User: The target is a bacterial addiction module antidote protein of the HigA family, and the binder is a nanobody.

Target sequence: MSRPAVHPGKILAGELLQLGVSPTELSRLINVPPNRITQIIHGRRNITGDTALRLGHWFRNSAQFWLNLQSAYDISLAEEKAGDEIEKLPVRGDPANTSESPHQRRKMGGGR

Starting nanobody: EVQLVESGGGVVQPGRSLRLSCAASGFSLNDFLMHWVRQAPGKGLEWIGNILLTTYKYYNPSLKSLVTISRDDSTNTLYLQMNSLRAEDTAIYYCARDEFFTFDISYFDYWGKGTLVTVSS

Co-folded model of the target and the binder:
């Protein structure tokens, strides 16, 4: 299962639509600049700690919920943009780039 | 104390529908990403789908025409609606909490004990 590439703003927009609250009205309710919410909803602005606290207060959930959404999106987007390139990079201890024999690898015996 | 209790399983005939429930206590569904997972006899875990808040739902592509996930915040309960059930849908069905939004079954932090669904004629 891979992380979805869904910006937190799409999730926010869906909830606001169901509640009948406009992005402009939410901005006034949580005392942020008028376009902060609209930029988040359109995927042009990330959720930061300040916004997460304000959303958590209004939605009666945690700021951590909103930051977790943002973090999941950031990783998903990075995988989509550069995942193939990253897979080609060396890993720590990989002999592929040093022509080393694998006989030096230590086996885990203690359950780590 | 965090608890997840699944219910609604049982024996059903092929082609019928069934709704499973997952009652959550010790936390609010509003704070977490919740998943449904199943395990058929002798098979590994199969992710069914998830829900964020009330409106975002994401499903395993192989199952998305057969299932709907929903929740009721007033009862803190998660639901799985299954339609057009087949013999291969026989499984233990679990709800699980994904505290850190990992989307990785190996990192789900709390699981229910499961509810058995048996699809047979």
């Amino acid at each position: 299962m891979s992380r979805p590439a869904v910006h937190p703003g799409k999730i926010l927009a869906g909830e606001l639509l169901q509640l009948g609250v406009s992005p402009t009205e939410l901005s006034r309710l949580i005392n942020v600049p008028p376009n902060r919410i609209t930029q988040i909803i359109h995927g042009r602005r990330n959720i930061t700690g300040d916004t997460a606290l304000r959303l958590g207060h209004w939605f009666r959930n945690s700021a951590q919920f909103w930051l977790n959404l943002q973090s999941a999106y950031d990783i998903s987007l990075a995988e989509e943009k550069a995942g193939d390139e990253i897979e080609k990079l060396p890993v720590r201890g990989d002999p592929a780039n040093t022509s080393e024999s694998p006989h030096q690898r230590r086996k885990m015996g203690g359950g780590r | 104390e965090v608890q997840l209790v699944e219910s609604g399983g049982g024996v059903v005939q092929p082609g019928r529908s069934l709704r499973l429930s997952c009652a959550a206590s010790g936390f609010s569904l509003n704070d977490f990403l919740m998943h449904w997972v199943r395990q058929a006899p002798g098979k590994g875990l199969e992710w069914i789908g998830n829900i964020l808040l009330t409106t975002y739902k994401y499903y395993n592509p192989s199952l998305k025409s057969l299932v709907t996930i929903s929740r009721d915040d007033s009862t803190n309960t998660l639901y799985l609606q299954m339609n057009s059930l087949r013999a291969e849908d026989t499984a233990i069905y679990y709800c699980a909490r994904d505290e850190f939004f990992t989307f990785d079954i190996s990192y789900f932090d709390y699981w229910g004990k499961g509810t058995l669904v048996t699809v047979s004629s």

Where is the site?

Expert: It spans target helix residues including Ile11, Glu15, Phe65 and Leu69, and loop residues including Arg3 and Asn61. All structures and binding outcomes here are computed predictions, not measurements. Numbering runs sequentially along each chain, without an antibody scheme. Each round is compared with the baseline, the best design so far.

User: What's the binding verdict on p.Phe103Asn?

Expert: Indifferent: no real change is predicted, so the baseline stays. In the binder's CDR3, Phe103 rests against target Met1, Arg3 and Pro4. The smaller asparagine keeps only Arg3, while binder Asp31 gains a hydrogen bond to target Ser62, which may offset the lost packing.

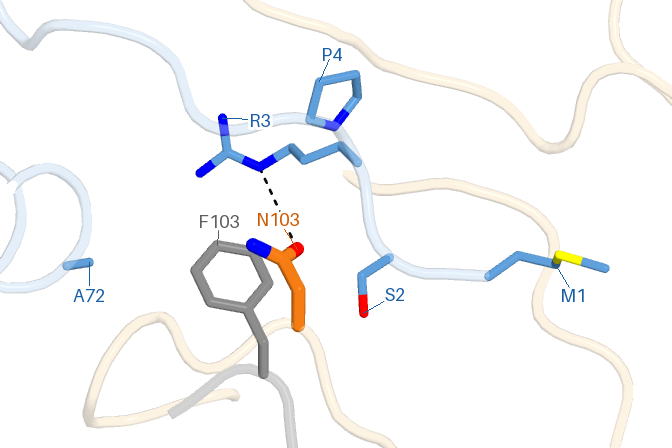
The p.Phe103Asn replacement, with the old side chain gray, the new one orange, and target residues including Met1, Arg3 and Pro4 blue. Dashes in these pictures mark polar contacts in a single prediction; the text counts only contacts that most of the models share.

User: Should I expect p.Phe101Tyr to boost binding?

Expert: No, expect a decline. Phe101 in CDR3 lies against target Phe65, Asn68 and Leu69, and with tyrosine the binder cannot be placed reliably. The added hydroxyl may be unwelcome on this largely nonpolar patch.

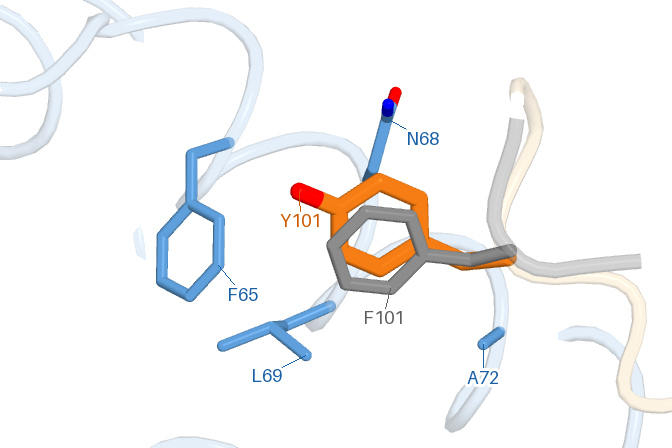
The p.Phe101Tyr replacement beside target Phe65, Asn68 and Leu69.

User: Is p.Tyr58Glu a neutral change as far as binding goes?

Expert: No, it's predicted to be highly beneficial, and it enters the baseline. Tyr58 in CDR2 touches target Pro4, whereas glutamate lies against target Arg3 and forms a salt bridge with it. Pairing opposite charges probably outweighs losing both the proline contact and the one between binder Trp47 and target Met1.

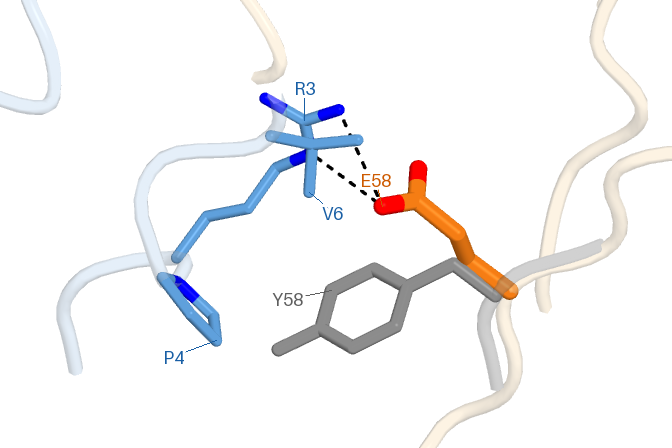
The p.Tyr58Glu replacement with target Arg3, Pro4 and Val6.

User: Rate p.Leu52Asp: helps, hurts, or neutral?

Expert: It hurts predicted binding badly. In the baseline, Leu52 of CDR2 sits against target Ile11 and Leu69, while the aspartate variant has no dependable placement. A carboxylate is costly to pull out of water, and these hydrocarbon side chains likely offer it nothing in return.

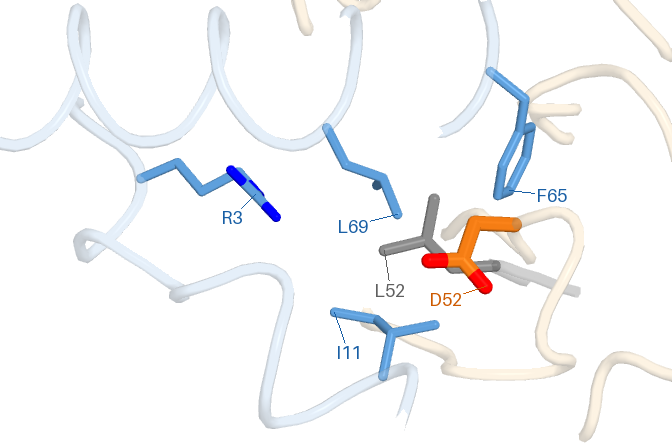
The p.Leu52Asp variant laid onto the earlier design's pose, near target Ile11, Phe65 and Leu69.

User: If the binder carried p.Phe103Leu, would its binding to the target get stronger?

Expert: No, it is expected to weaken sharply instead. Binder Phe103 now touches target Arg3 and Ala72, and leucine reaches only Arg3. The binder shifts, its Leu52 meeting target Phe65 and its Asn30 losing packing against target Asn61. Hydrophobic character alone seems insufficient here, perhaps because leucine lacks the ring's reach and flat face.

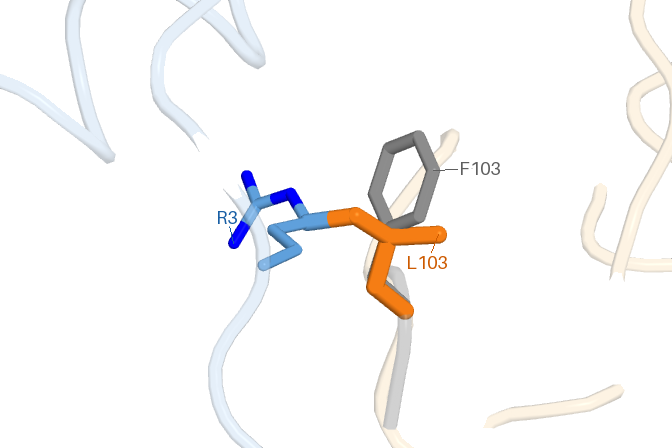
The p.Phe103Leu replacement by target Arg3, with the old binder laid onto the new pose.

User: Tell me whether p.Phe103Tyr affects how the binder binds the target.

Expert: It seems to: modelled binding weakens. Tyrosine keeps target Arg3 but trades Ala72 for Met1 and Pro4. Binder Trp47 regains target Met1, while binder Glu58 loses its salt bridge to Arg3. The ring survives, but its added hydroxyl may favor an arrangement that disrupts the charge pair.

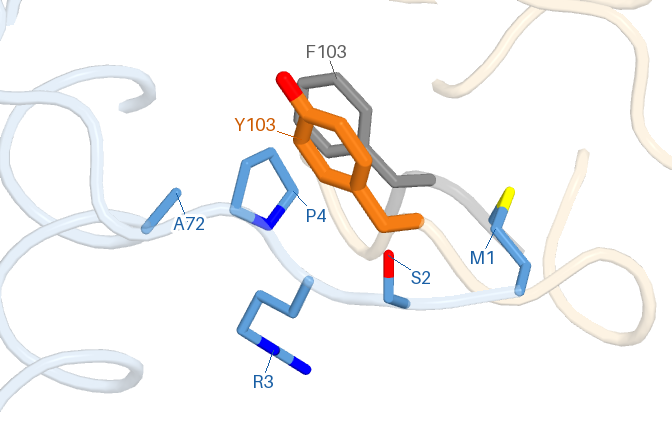
The p.Phe103Tyr replacement among target Met1, Arg3, Pro4 and Ala72.

User: What's the binding verdict on p.Leu53Phe?

Expert: Favorable: stronger binding is predicted, and Phe53 joins Glu58 in the baseline. Leu53 in CDR2 contacts target Ile11, Glu15, Phe65 and Trp66. Phenylalanine gives up Ile11, keeps the rest and extends to Phe59 and Asn61, although binder Asn30 stops packing against Asn61. The larger ring plausibly fills this aromatic pocket better.

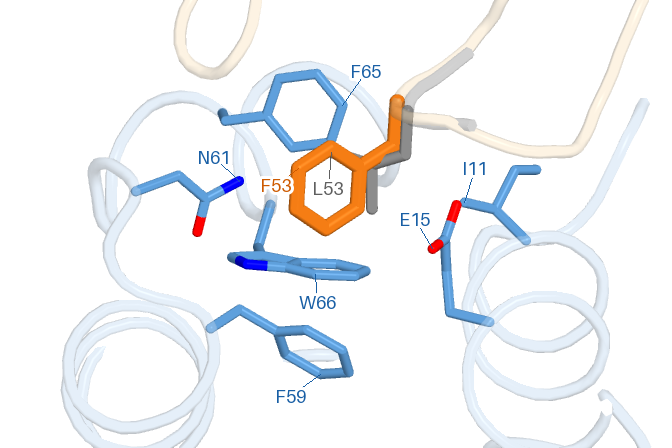
The p.Leu53Phe replacement with target Glu15, Phe59, Phe65 and Trp66.

User: Should I expect p.Asn30Leu to boost binding?

Expert: No, expect a steep decline. Asn30 in CDR1 hydrogen-bonds through its backbone to target Asn61, whereas leucine only grazes target Arg60, Asn61 and Phe65. Leucine has the same backbone atoms, so the asparagine side chain may help hold the loop where that bond can form.

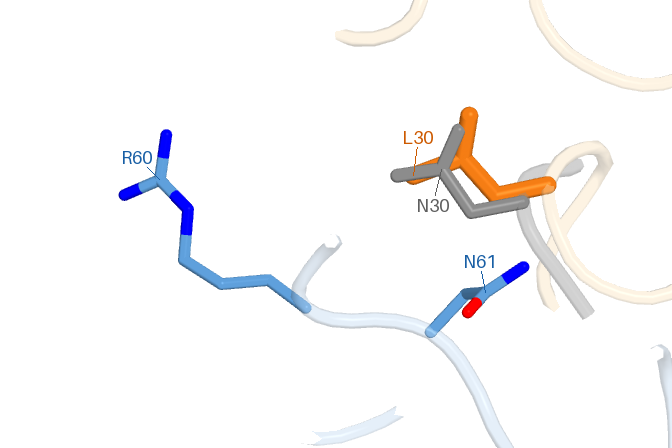
The p.Asn30Leu replacement next to target Arg60 and Asn61.

User: On the current baseline, is p.Phe103Asn a neutral change?

Expert: No, here it's predicted to be severely detrimental. Asparagine keeps target Arg3 but loses Ala72, the binder moves, and its Glu58 no longer forms the salt bridge to Arg3. The same replacement is neutral in the starting design, which has no such bridge to lose. That may explain the difference, and it shows that a tolerated replacement needs rechecking once other positions change.

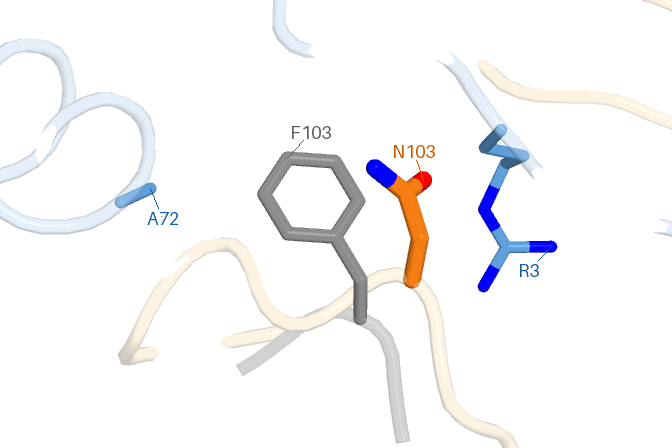
The p.Phe103Asn replacement beside target Arg3 and Ala72.

User: Rate p.Glu58Trp: helps, hurts, or neutral?

Expert: It hurts greatly in the prediction. Tryptophan exchanges the salt bridge to target Arg3 for packing against Met1 and Pro4. Binder Phe53 loses target Phe59 and Asn61, and binder Thr54 loses a hydrogen bond to target Glu15. Binder Asp31, Leu52 and Phe53 pick up target Asn61, Phe65 and Ile11, respectively, but this extra packing apparently cannot repay the losses.

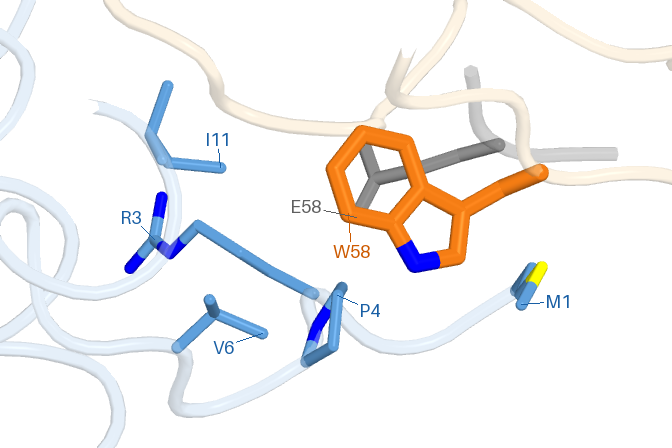
The p.Glu58Trp replacement with target Met1, Arg3 and Pro4.

User: If the binder carried p.Tyr56His, would its binding get stronger?

Expert: No, predicted binding would weaken instead. Tyr56 in CDR2 covers target Val6, Lys10 and Ile11, and histidine lets go of Val6. Its smaller, more polar ring is probably a poorer cover for these aliphatic side chains.

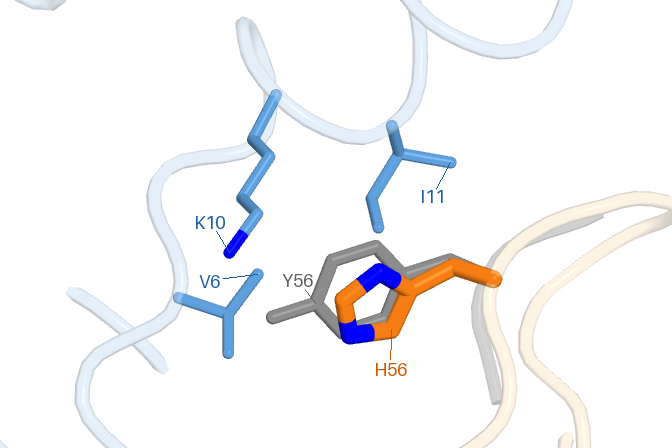
The p.Tyr56His replacement near target Val6, Lys10 and Ile11.

User: Tell me whether p.Phe103Ser affects binding.

Expert: It seems to: computed binding weakens a great deal. Serine hydrogen-bonds to the backbone of target Ser2 but gives up the ring's packing against Arg3 and Ala72. Binder Glu58 loses its salt bridge, and binder Phe53 and Thr55 part from target Asn61 and Gly14, respectively. A small polar side chain appears unable to support the surrounding interface as the ring does.

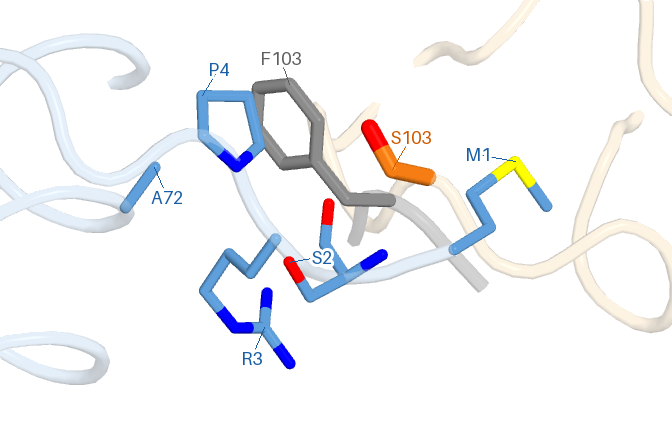
The p.Phe103Ser replacement with target Ser2, Arg3 and Ala72.

User: What's the binding verdict on p.Phe103Glu?

Expert: Unfavorable: much weaker binding is predicted. Where phenylalanine meets target Arg3 and Ala72, glutamate finds no lasting partner. Binder Leu52 gains target Phe65, while binder Thr55 loses target Gly14. A nearby arginine doesn't guarantee a salt bridge, and position 103 presumably lacks the geometry that suits glutamate at position 58.

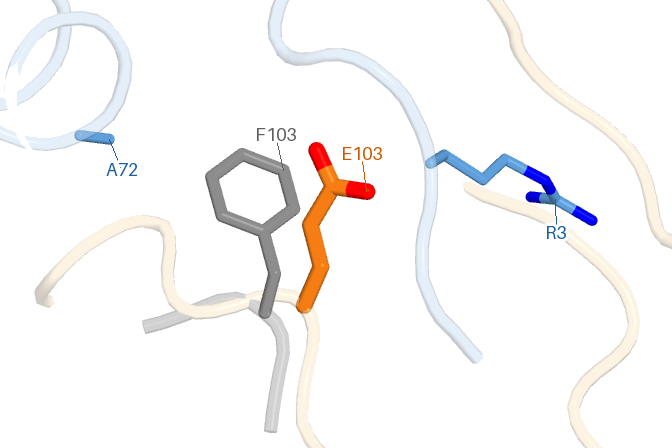
The p.Phe103Glu replacement near target Arg3 and Ala72.

User: Should I expect p.Phe53Tyr to boost binding?

Expert: No, expect a decline. Tyrosine retains the ring's contacts with target Glu15, Phe59, Asn61, Phe65 and Trp66, and adds a hydrogen bond to the Phe59 backbone. The contacts don't explain the result, though burying the hydroxyl might cost more than that bond returns.

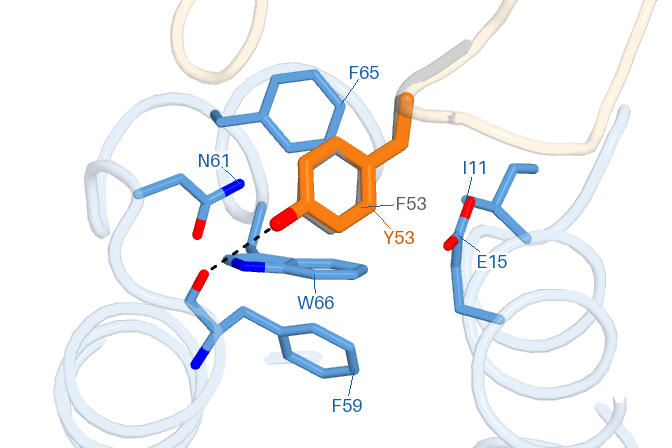
The p.Phe53Tyr replacement among target Glu15, Phe59, Phe65 and Trp66.

User: Is p.Leu52Ile a neutral change as far as binding goes?

Expert: No, it's predicted to be beneficial, and Ile52 joins Phe53 and Glu58 in the baseline. Leucine touches target Ile11 and Leu69, and isoleucine only Ile11, so the gain isn't evident from the contacts. Unlike aspartate, isoleucine keeps the position nonpolar, and its branching near the backbone may steady CDR2.

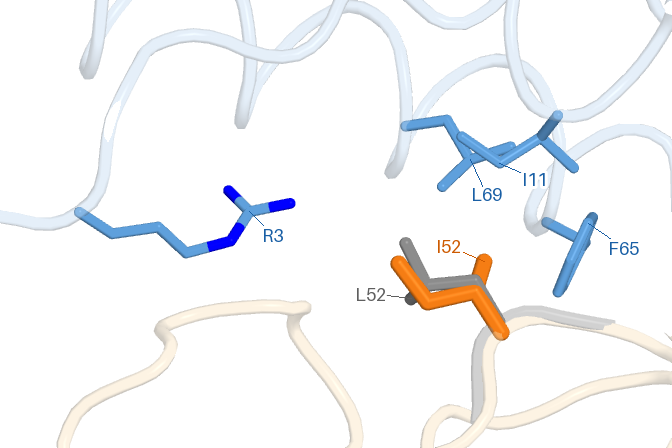
The p.Leu52Ile replacement beside target Ile11, Phe65 and Leu69.

User: Rate p.Glu58Trp on this baseline: helps, hurts, or neutral?

Expert: It hurts predicted binding here too. Glutamate's packing and salt bridge with target Arg3 give way to tryptophan resting on Pro4. Binder Trp47 and Phe103 gain target Met1 and Pro4, respectively, and the backbone of binder Thr102 hydrogen-bonds to Arg3. Those additions may soften the loss, but the charge pair still seems preferable to an aromatic ring.

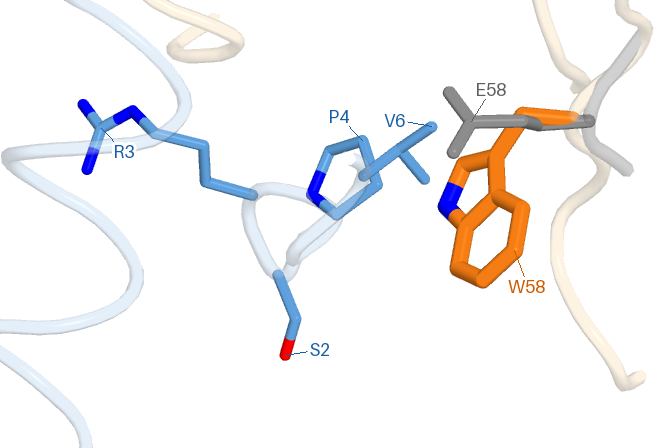
The p.Glu58Trp replacement with target Ser2, Arg3, Pro4 and Val6.

User: If the binder carried p.Phe101Met, would its binding get stronger?

Expert: No, predicted binding would stay about the same, so the baseline keeps Phe101. Methionine touches target Phe65, Asn68 and Leu69 just as phenylalanine does. Given the decline with tyrosine, this patch seems to want nonpolar bulk, with or without a ring.

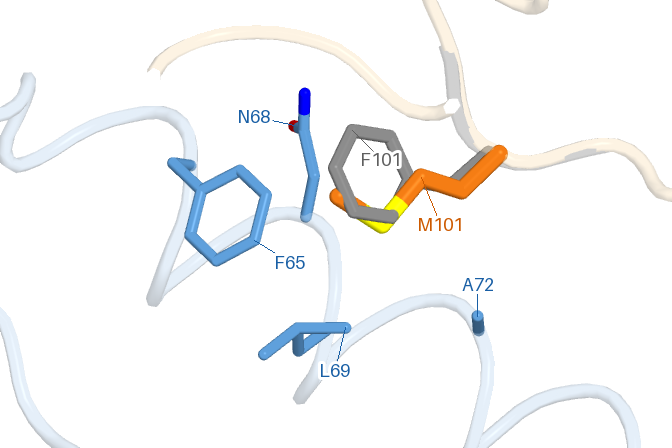
The p.Phe101Met replacement next to target Phe65, Asn68 and Leu69.

User: Which design is best overall?

Expert: The one carrying p.Leu52Ile, p.Leu53Phe and p.Tyr58Glu, all in CDR2. It is predicted to bind far better than the starting nanobody, and its interface is modelled with confidence.

Final sequence: EVQLVESGGGVVQPGRSLRLSCAASGFSLNDFLMHWVRQAPGKGLEWIGNIIFTTYKEYNPSLKSLVTISRDDSTNTLYLQMNSLRAEDTAIYYCARDEFFTFDISYFDYWGKGTLVTVSS

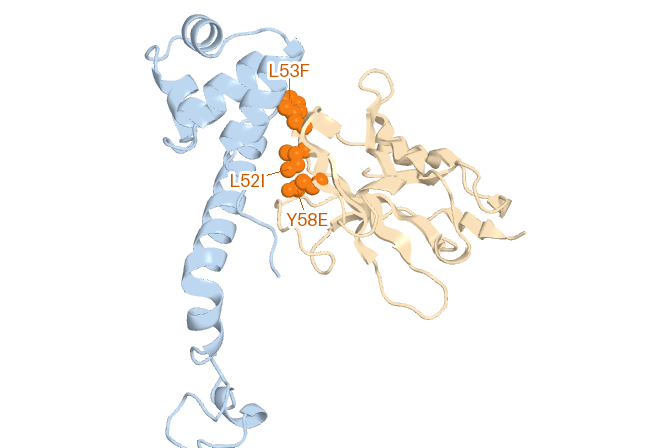
The whole final complex, with the target pale blue, the binder pale orange, and the changed side chains Ile52, Phe53 and Glu58 as orange spheres.

User: What does this target want from a binder?

Expert: The predictions favor a CDR2 that combines a well-placed negative charge with nonpolar packing. Binder Glu58 pairs with target Arg3, binder Ile52 meets target Ile11, and binder Phe53 fits among target Phe59, Phe65 and Trp66. Binder Tyr56 spreads over target Val6, Lys10 and Ile11.

In CDR3, they favor phenylalanine at 103, against target Arg3 and Ala72: with Glu58 present, every alternative tried there fares worse. Binder position 101 accepts either phenylalanine or methionine against target Phe65 and Leu69.

Hydrogen bonds complete the modelled interface, running from binder Asn30 and Asp31 to target Asn61 and Ser62, from binder Thr54 and Thr55 to target Glu15, and from the backbone of binder Glu99 to target Asn68. Of these binder residues only Asn30 is varied, so the preferences of the others remain open.

The predictions argue against aspartate at binder position 52, leucine at 30, histidine at 56, a bulky aromatic at 58, and an added ring hydroxyl at 53, 101 or 103. They tend to reward keeping the salt bridge and the nonpolar fit over simply adding contacts.